User: The target is a UspA domain-containing protein from Halobacteria, possibly just one domain of it, and the binder is a 63-residue minibinder.

Target: MHTILLPVDESEARATRAAETVIGLPGGPDEKAVVLVNVSESTKQPWLREFETQRAEGKSNPELPDSTNAAYELLTEHGIDVDTRLERGDVTEQILAVADDIDADNIIMSGRKKSAAGKMLFGSVTQSVLLESTRPVTVLLDES

Starting binder: MPPIIIMVKFDKKEAERALEWHRKAAGDPDGYVLYELMMKKKKIYVVVERGVSKEDLNYLENN

Predicted complex (target, then binder):
């Protein structure tokens, strides 16, 4: 069993692209387990409080943010076991903390290929995770 | 266009297994390469598709 931590942000396109990449990784769907993590940095993300309220009310399938839900549906449609984590705090700290908690075998991060000169551009969170992680990190570079 | 996949490992044997596994899955024994880089005085092992140069990964070595 390969446990994969997949952080998602507000971009549905990035979330589905990352989910598609996980689906295409070697190994059957029953050999992978994905944990989607969405980290809210501030109180400007009211969906996190709503999600926590719905869970406290005993709902078995609370509403997810759109991007997280899109990845969830795609992965489950392909037979992959998926769990979700909605966290609050520093993005890098929470990603690494969840990775340790689930004993992740891989952390999937995103980056961008700069169109001019083909340079690779890792966002600050991706760079911080690469520098601080002791667990494998896979970076997906989308062209823009 | 599918994304460019950069696989960073911290153990050489794990990186070598990943290299072989991806080559086998792609059906292309030359489709992936493994680079040994230094990041902040820590050795890292990077598995990427052929066509990604070590210079493309210079960002990891320099910061």
């Amino acid at each position: 069993m390969h446990t994969i931590l997949l952080p998602v942000d507000e971009s549905e396109a990035r979330a589905t692209r990352a989910a598609e990449t996980v689906i295409g990784l070697p190994g059957g769907p029953d050999e992978k387990a994905v944990v989607l993590v969405n980290v809210s940095e501030s109180t400007k993300q009211p969906w996190l409080r709503e999600f926590e309220t719905q869970r406290a009310e005993g709902k078995s399938n609370p509403e997810l943010p759109d991007s997280t839900n899109a990845a969830y549906e795609l992965l489950t449609e392909h037979g992959i076991d998926v769990d979700t984590r909605l966290e609050r705090g520093d993005v890098t700290e929470q990603i690494l903390a969840v990775a340790d908690d689930i004993d992740a075998d891989n952390i999937i991060m995103s980056g961008r290929k700069k169109s001019a000169a083909g340079k690779m551009l890792f966002g600050s969170v991706t760079q911080s995770v690469l520098l601080e992680s002791t667990r494998p990190v896979t970076v997906l570079l989308d062209e823009s | 266009m599918p994304p460019i996949i950069i696989m960073v490992k911290f153990d050489k044997k794990e990186a070598e297994r990943a290299l072989e596994w991806h080559r086998k899955a792609a059906g292309d024994p030359d489709g992936y390469v493994l680079y040994e880089l230094m990041m902040k005085k820590k050795k890292i092992y990077v598995v990427v598709e052929r066509g990604v140069s070590k210079e493309d990964l210079n960002y990891l070595e320099n910061n």

Where do they meet?

Model: The binder's first strand pairs with the target strand running from V137 to L141 through backbone hydrogen bonds. Around it, the target offers a nonpolar patch of M120, F122, L130 and L131, a helix carrying R17 and T21, and a loop carrying P26. All structures and binding effects here come from a predictive model's assessment of the interface, not from measurement.

User: Binder I6, in the first strand, lies against target M120, F122 and L141. What does I6->A do?

Model: This candidate is strongly disfavored by the calculation. Alanine keeps the backbone hydrogen bond to target V139 but loses the side-chain contacts, and binder Y59 loses its packing with target F122. A methyl group is probably too small to fill this nonpolar space.

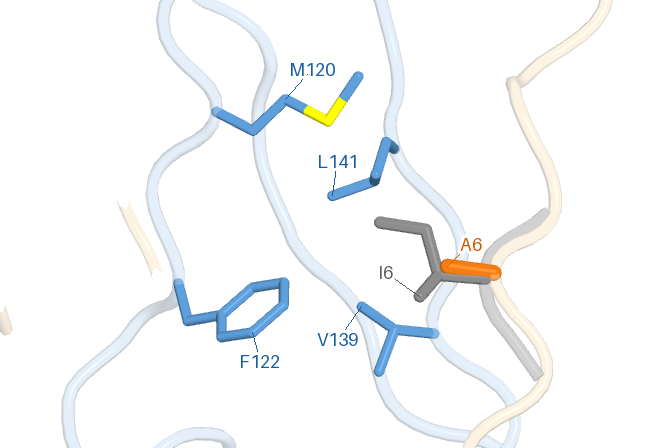
Binder I6->A beside target M120, F122, V139 and L141, with the old side chain gray, the new one orange and target residues blue. In every panel, a dashed line is a polar contact in that particular model; only those that persist from model to model count as bonds in the text.

User: Binder V8 touches target L130, while binder M39, in the second strand, touches both L130 and L131. How does V8->M/M39->W fare?

Model: It is far inferior to the starting design by the score. The binder cannot be placed reliably, so there are no new contacts to interpret, and neither replacement can be blamed individually.

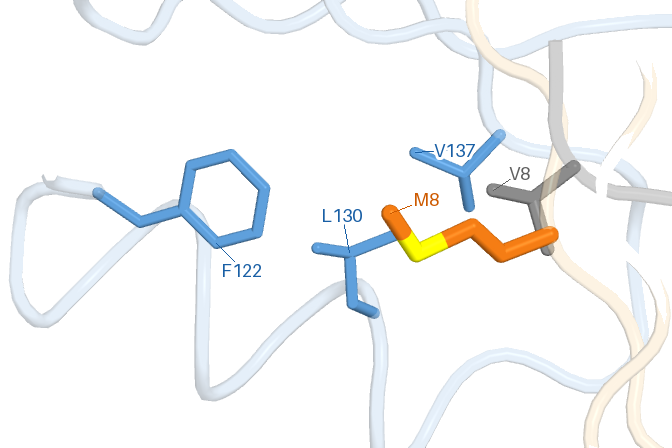
The V8->M replacement from this pair, with target F122, L130 and V137.

User: Binder A25, in the first helix, rests against target P26. What about A25->V?

Model: The calculation disfavors it. Valine only grazes the proline despite being larger. Its side chain branches right next to the backbone, which suits helices poorly and may disturb the local fit.

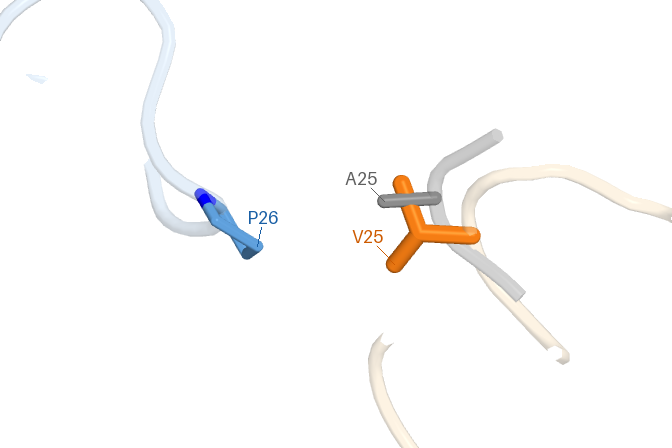
Binder A25->V next to target P26.

User: Next is I5->N/N63->Y. Binder I5 meets target T21 and L140, while the binder's terminal N63 has no lasting contact.

Model: The pair is heavily disfavored, and the model finds no dependable arrangement for the complex. Putting a polar amide at a nonpolar contact on the pairing strand is a plausible cause, though the tyrosine's effect cannot be separated from it.

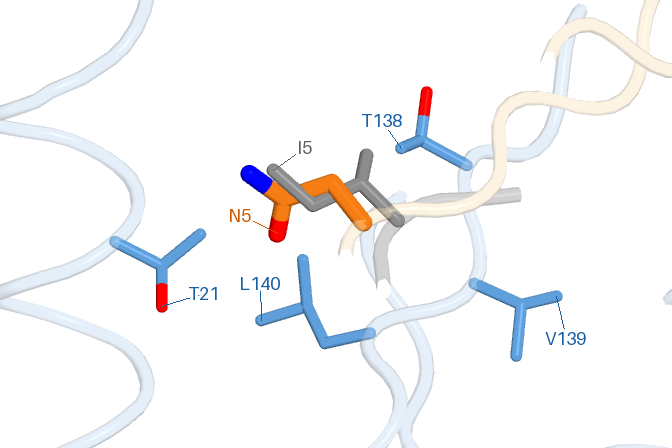
The I5->N replacement, with target T21, T138, V139 and L140.

User: Besides touching target L130, binder V8 pairs its backbone with target V137. What happens with V8->F?

Model: It is about level by the score, so the starting design stays. The ring keeps the backbone bond and reaches target F122, V137 and V139 as well as L130. Elsewhere, binder F10 leaves target P136, and binder Y59 loses its hydrogen bond to target Q127. There seems to be room for a ring, but the gains and losses may cancel.

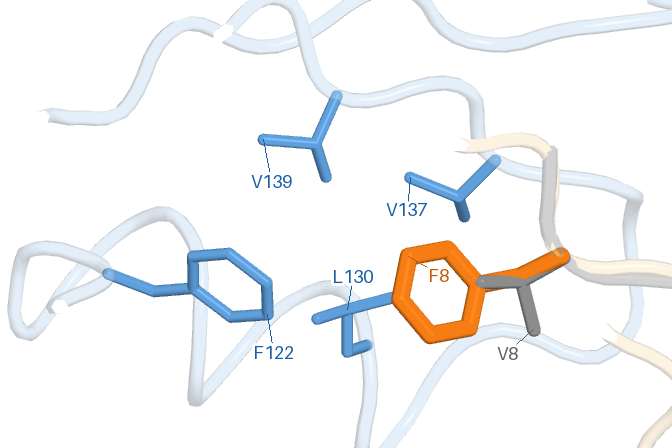
Binder V8->F among target F122, L130, V137 and V139.

User: Binder M1 hydrogen-bonds through its backbone to target R17. How does M1->S compare?

Model: It is favored by the calculation and becomes the best design so far. Serine keeps that bond, and binder K42 gains one to the backbone of target L130. Meanwhile, binder I6 loses target M120, and binder Y59 its bond to target Q127. A small polar residue may suit a chain end, but the contacts do not clearly explain the gain.

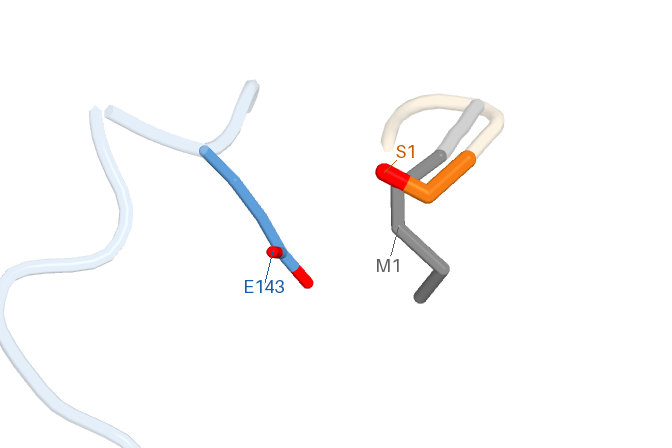
Binder M1->S, shown with target E143.

User: With S1 carried forward, binder Y59 in the second helix leans on target F122. What does Y59->H do?

Model: The calculation has no real preference, and tyrosine stays. Histidine also meets F122, and binder I6 adds contact with target V139. Either ring seems able to serve here.

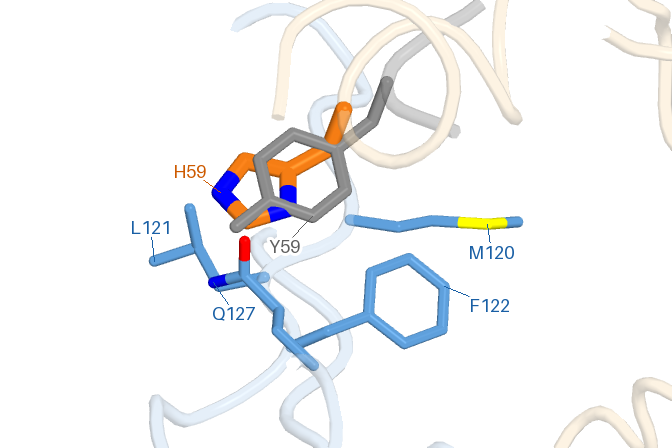
Binder Y59->H near target M120, L121, F122 and Q127.

User: And A25->F, at the binder alanine that touches target P26?

Model: This candidate ties with the best design so far and is not kept. Phenylalanine holds the proline contact without adding another. Since so large a residue is tolerated, valine's problem is more likely shape than size.

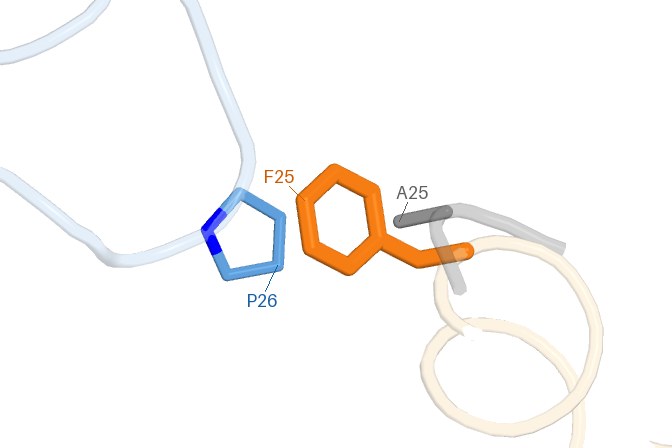
Binder A25->F next to target P26.

User: Binder K9 ends the first strand and lies against target P136. What comes of K9->Y?

Model: It is superior by the score, and Y9 joins S1 in the best design so far. Tyrosine sits against the same proline, and binder M7 regains contact with target T138. Aromatic faces often stack well on proline rings, which may steady this end of the strand.

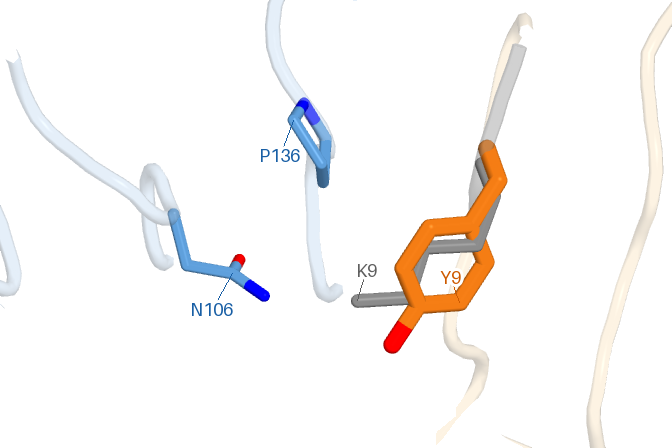
Binder K9->Y with target N106 and P136.

User: In the binder's second helix, D56 only skims target M120, and E61 has no consistent partner. What about D56->F/E61->F?

Model: The calculation favors this candidate, and both replacements are carried forward. F56 meets target L141, while F61 covers target F122 and L130. Binder P3, I6 and M39 also pick up target D142, F122 and Q127, respectively. Exchanging carboxylates for rings probably lets the helix bury the nonpolar patch, though the credit belongs to the pair.

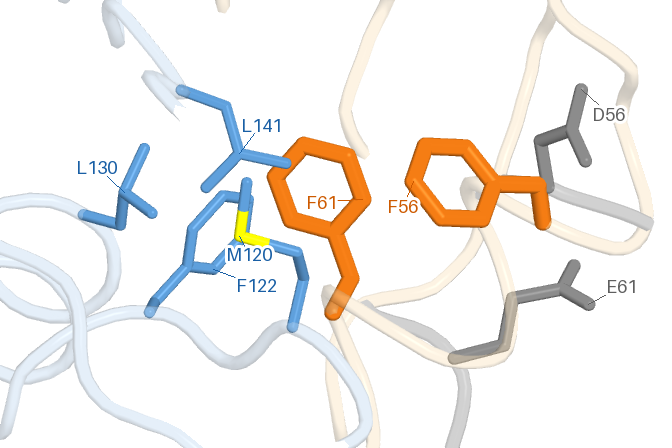
Binder D56->F/E61->F with target M120, F122, L130 and L141.

User: Binder I6 now touches target F122 and L141. How does I6->V fare?

Model: It is neither favored nor disfavored, so isoleucine remains. Valine loses F122 but retains L141 and the backbone bond to target V139, while binder L60 gains target L121. Valine may preserve enough nonpolar bulk where alanine does not, although the surrounding design differs between those candidates.

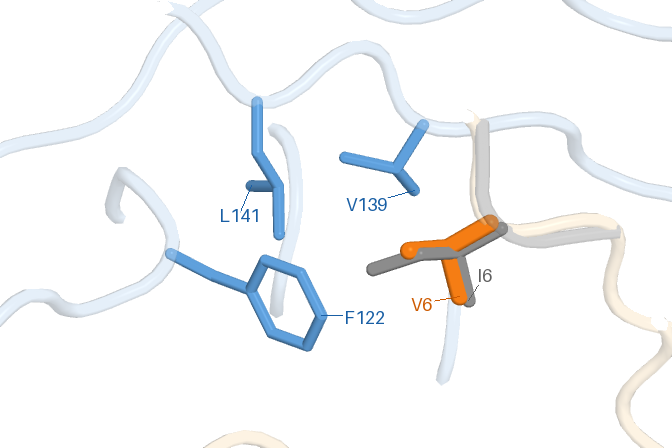
Binder I6->V beside target F122, V139 and L141.

User: Binder F61 spans target F122 and L130. What does F61->L do?

Model: By the score, the two are comparable, and F61 stays. Leucine holds on to F122 but not L130, suggesting that a nonpolar side chain here need not be aromatic.

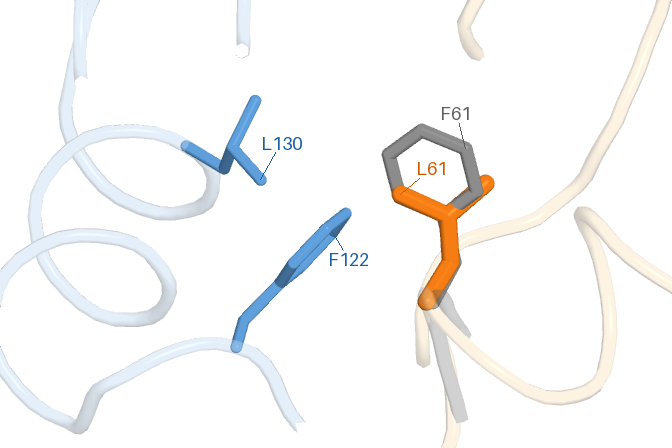
Binder F61->L with target F122 and L130.

User: Binder W21, in the first helix, also contacts target P26. What about W21->M?

Model: The calculation rates it about equal, and it is not adopted. Methionine still meets the proline, though binder F10 loses target V137 and binder M39 loses target Q127. The proline contact apparently does not require tryptophan's large ring.

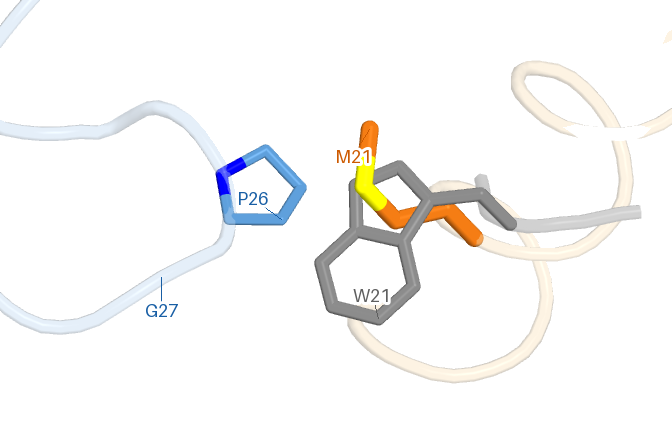
Binder W21->M near target P26 and G27.

User: Binder S1 has a backbone bond to target R17. What happens with S1->N?

Model: Predicted binding is essentially unchanged, and serine stays. Asparagine loses that bond and only brushes target D142, so the bond probably contributes little.

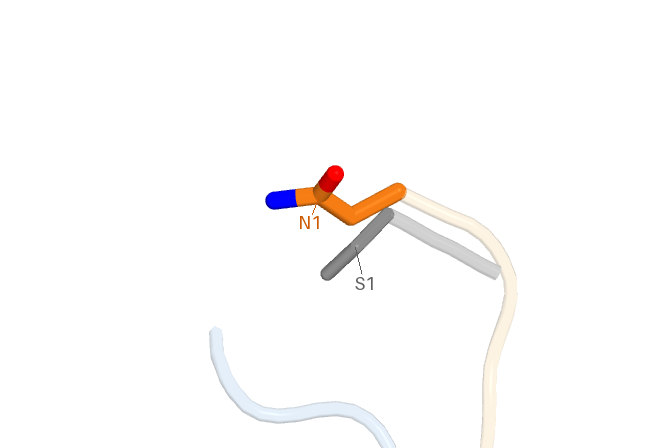
Binder S1->N, with no target residue close enough to be drawn.

User: Consider I6->K/A25->T. Binder I6 lies against target F122 and L141, and binder A25 against target P26.

Model: This candidate is far inferior by the score. Lysine keeps L141 and the backbone bond to target V139 but loses F122, and threonine makes no stable contact. Binder P3 also leaves target L140 and D142, and binder I5 leaves target T21. A charge in the nonpolar patch and another side chain branching near the helix backbone could both hurt, but their shares are unknown.

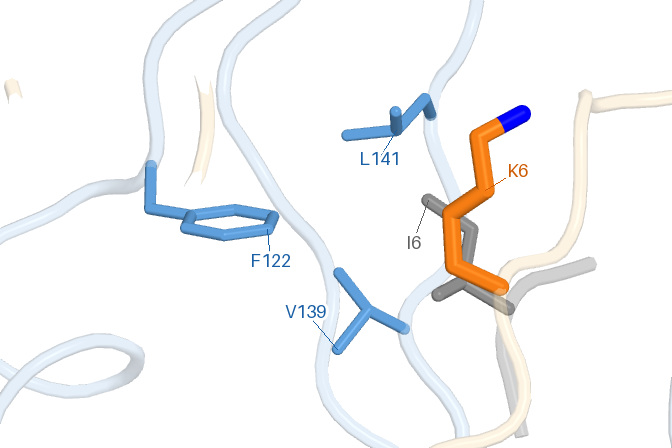
The I6->K replacement, with target F122, V139 and L141.

User: Binder W21 meets target P26, and binder M39 meets target Q127, L130 and L131. How does W21->I/M39->Y compare?

Model: It comes out even with the best design so far and is set aside. Isoleucine keeps the proline, and tyrosine keeps the leucines but not Q127. Binder P3 gains target R17, while binder I6 loses target F122 and binder Y59 loses target K119 and L121. Both replacements seem to supply enough nonpolar surface.

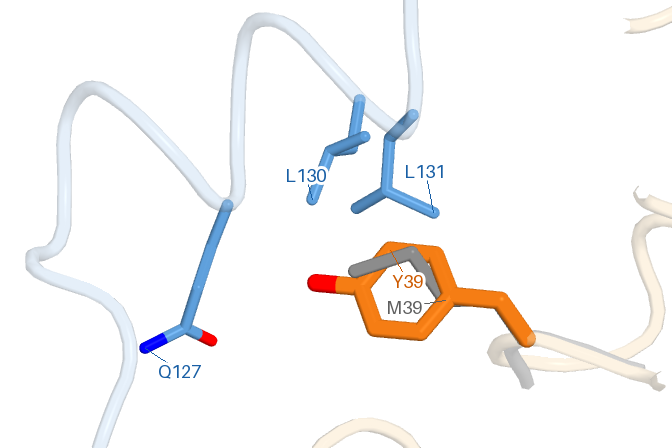
The M39->Y replacement, with target Q127, L130 and L131.

User: Binder N63 now lightly brushes target L121 and Q127. What does N63->V do?

Model: The calculation is indifferent, so asparagine remains. Valine has no persistent target contact. At the binder's other end, S1 gains hydrogen bonds to target K113 and E143, and P2 to K113, while binder P3, I6 and Y59 each lose some packing. These shifts may offset one another.

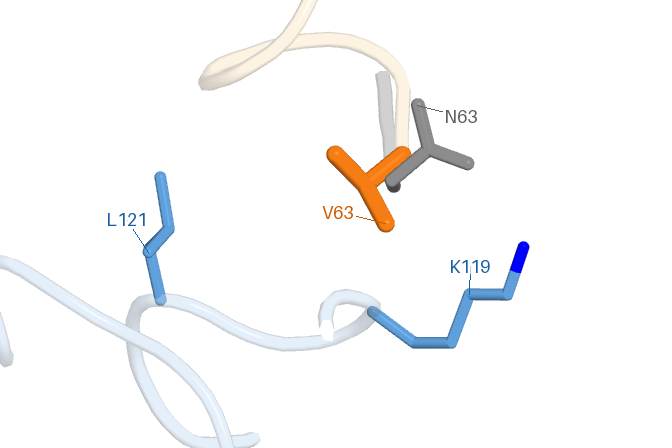
Binder N63->V near target K119 and L121.

User: Binder F56 rests on target L141. What about F56->Y?

Model: It is on a par by the score, and F56 is retained. Tyrosine makes only glancing contact with target M120 and L141, which suggests that close packing at this position is not essential.

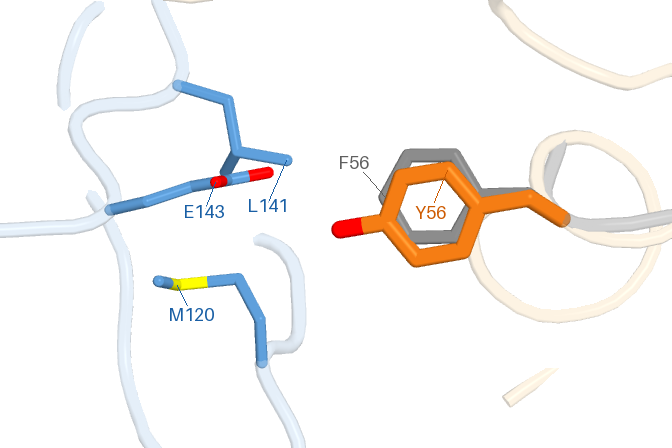
Binder F56->Y with target M120, L141 and E143.

User: Binder K42, in the third strand, hydrogen-bonds to the backbone of target L130, L131 and S133 and lies along L131. How does K42->R fare?

Model: Neither residue is favored over the other, and lysine stays. Arginine makes the same hydrogen bonds without the L131 packing, while binder F10 loses target V137 and binder M39 loses target Q127. Either positive group probably suits the carbonyl oxygens exposed at the end of this target helix.

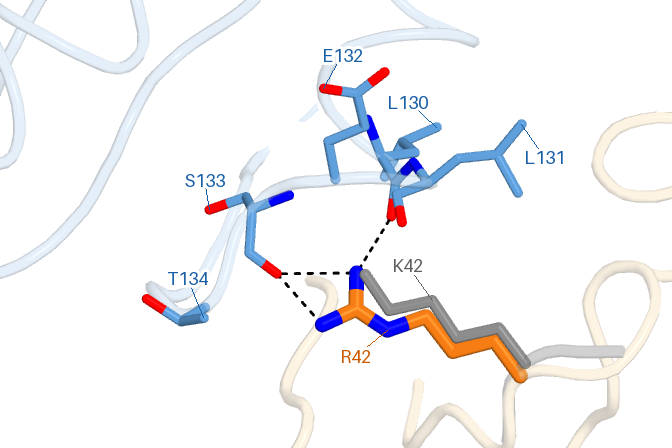
Binder K42->R beside target L130, L131, E132, S133 and T134.

User: Which design is best overall?

Model: The one carrying M1->S/K9->Y/D56->F/E61->F. It is far superior to the start by the score, and its interface is predicted with confidence.

Final binder: SPPIIIMVYFDKKEAERALEWHRKAAGDPDGYVLYELMMKKKKIYVVVERGVSKEFLNYLFNN

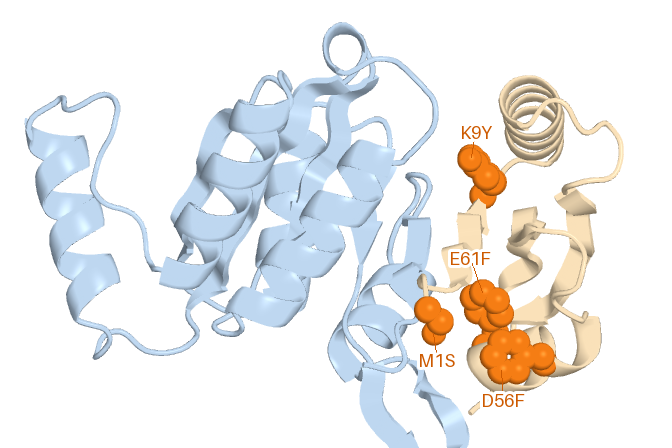
The whole final complex, with the target pale blue, the binder pale orange and side chains that differ from the start as orange spheres.

User: What does this target want from a binder?

Model: The predictions favor a strand whose positions 4, 6 and 8 pair with the backbone of target L141, V139 and V137, backed by nonpolar side chains. Binder position 6 takes isoleucine or valine, position 8 valine or phenylalanine, and I5 covers target T21 and L140. At binder position 9, tyrosine is preferred to lysine against target P136, and at position 1, serine is preferred to methionine for unclear reasons.

Around that strand, they favor nonpolar over acidic residues at binder positions 56 and 61, taken together, facing target F122, L130 and L141. Lysine or arginine at binder position 42 can meet the backbone around target L130 to S133. Against target P26, binder position 21 accepts several nonpolar residues, and position 25 alanine or phenylalanine.

The predictions argue against alanine at binder position 6 and valine at 25. Asparagine at 5, lysine at 6 and threonine at 25 are also suspect, as is V8->M/M39->W, though that evidence comes only from paired replacements.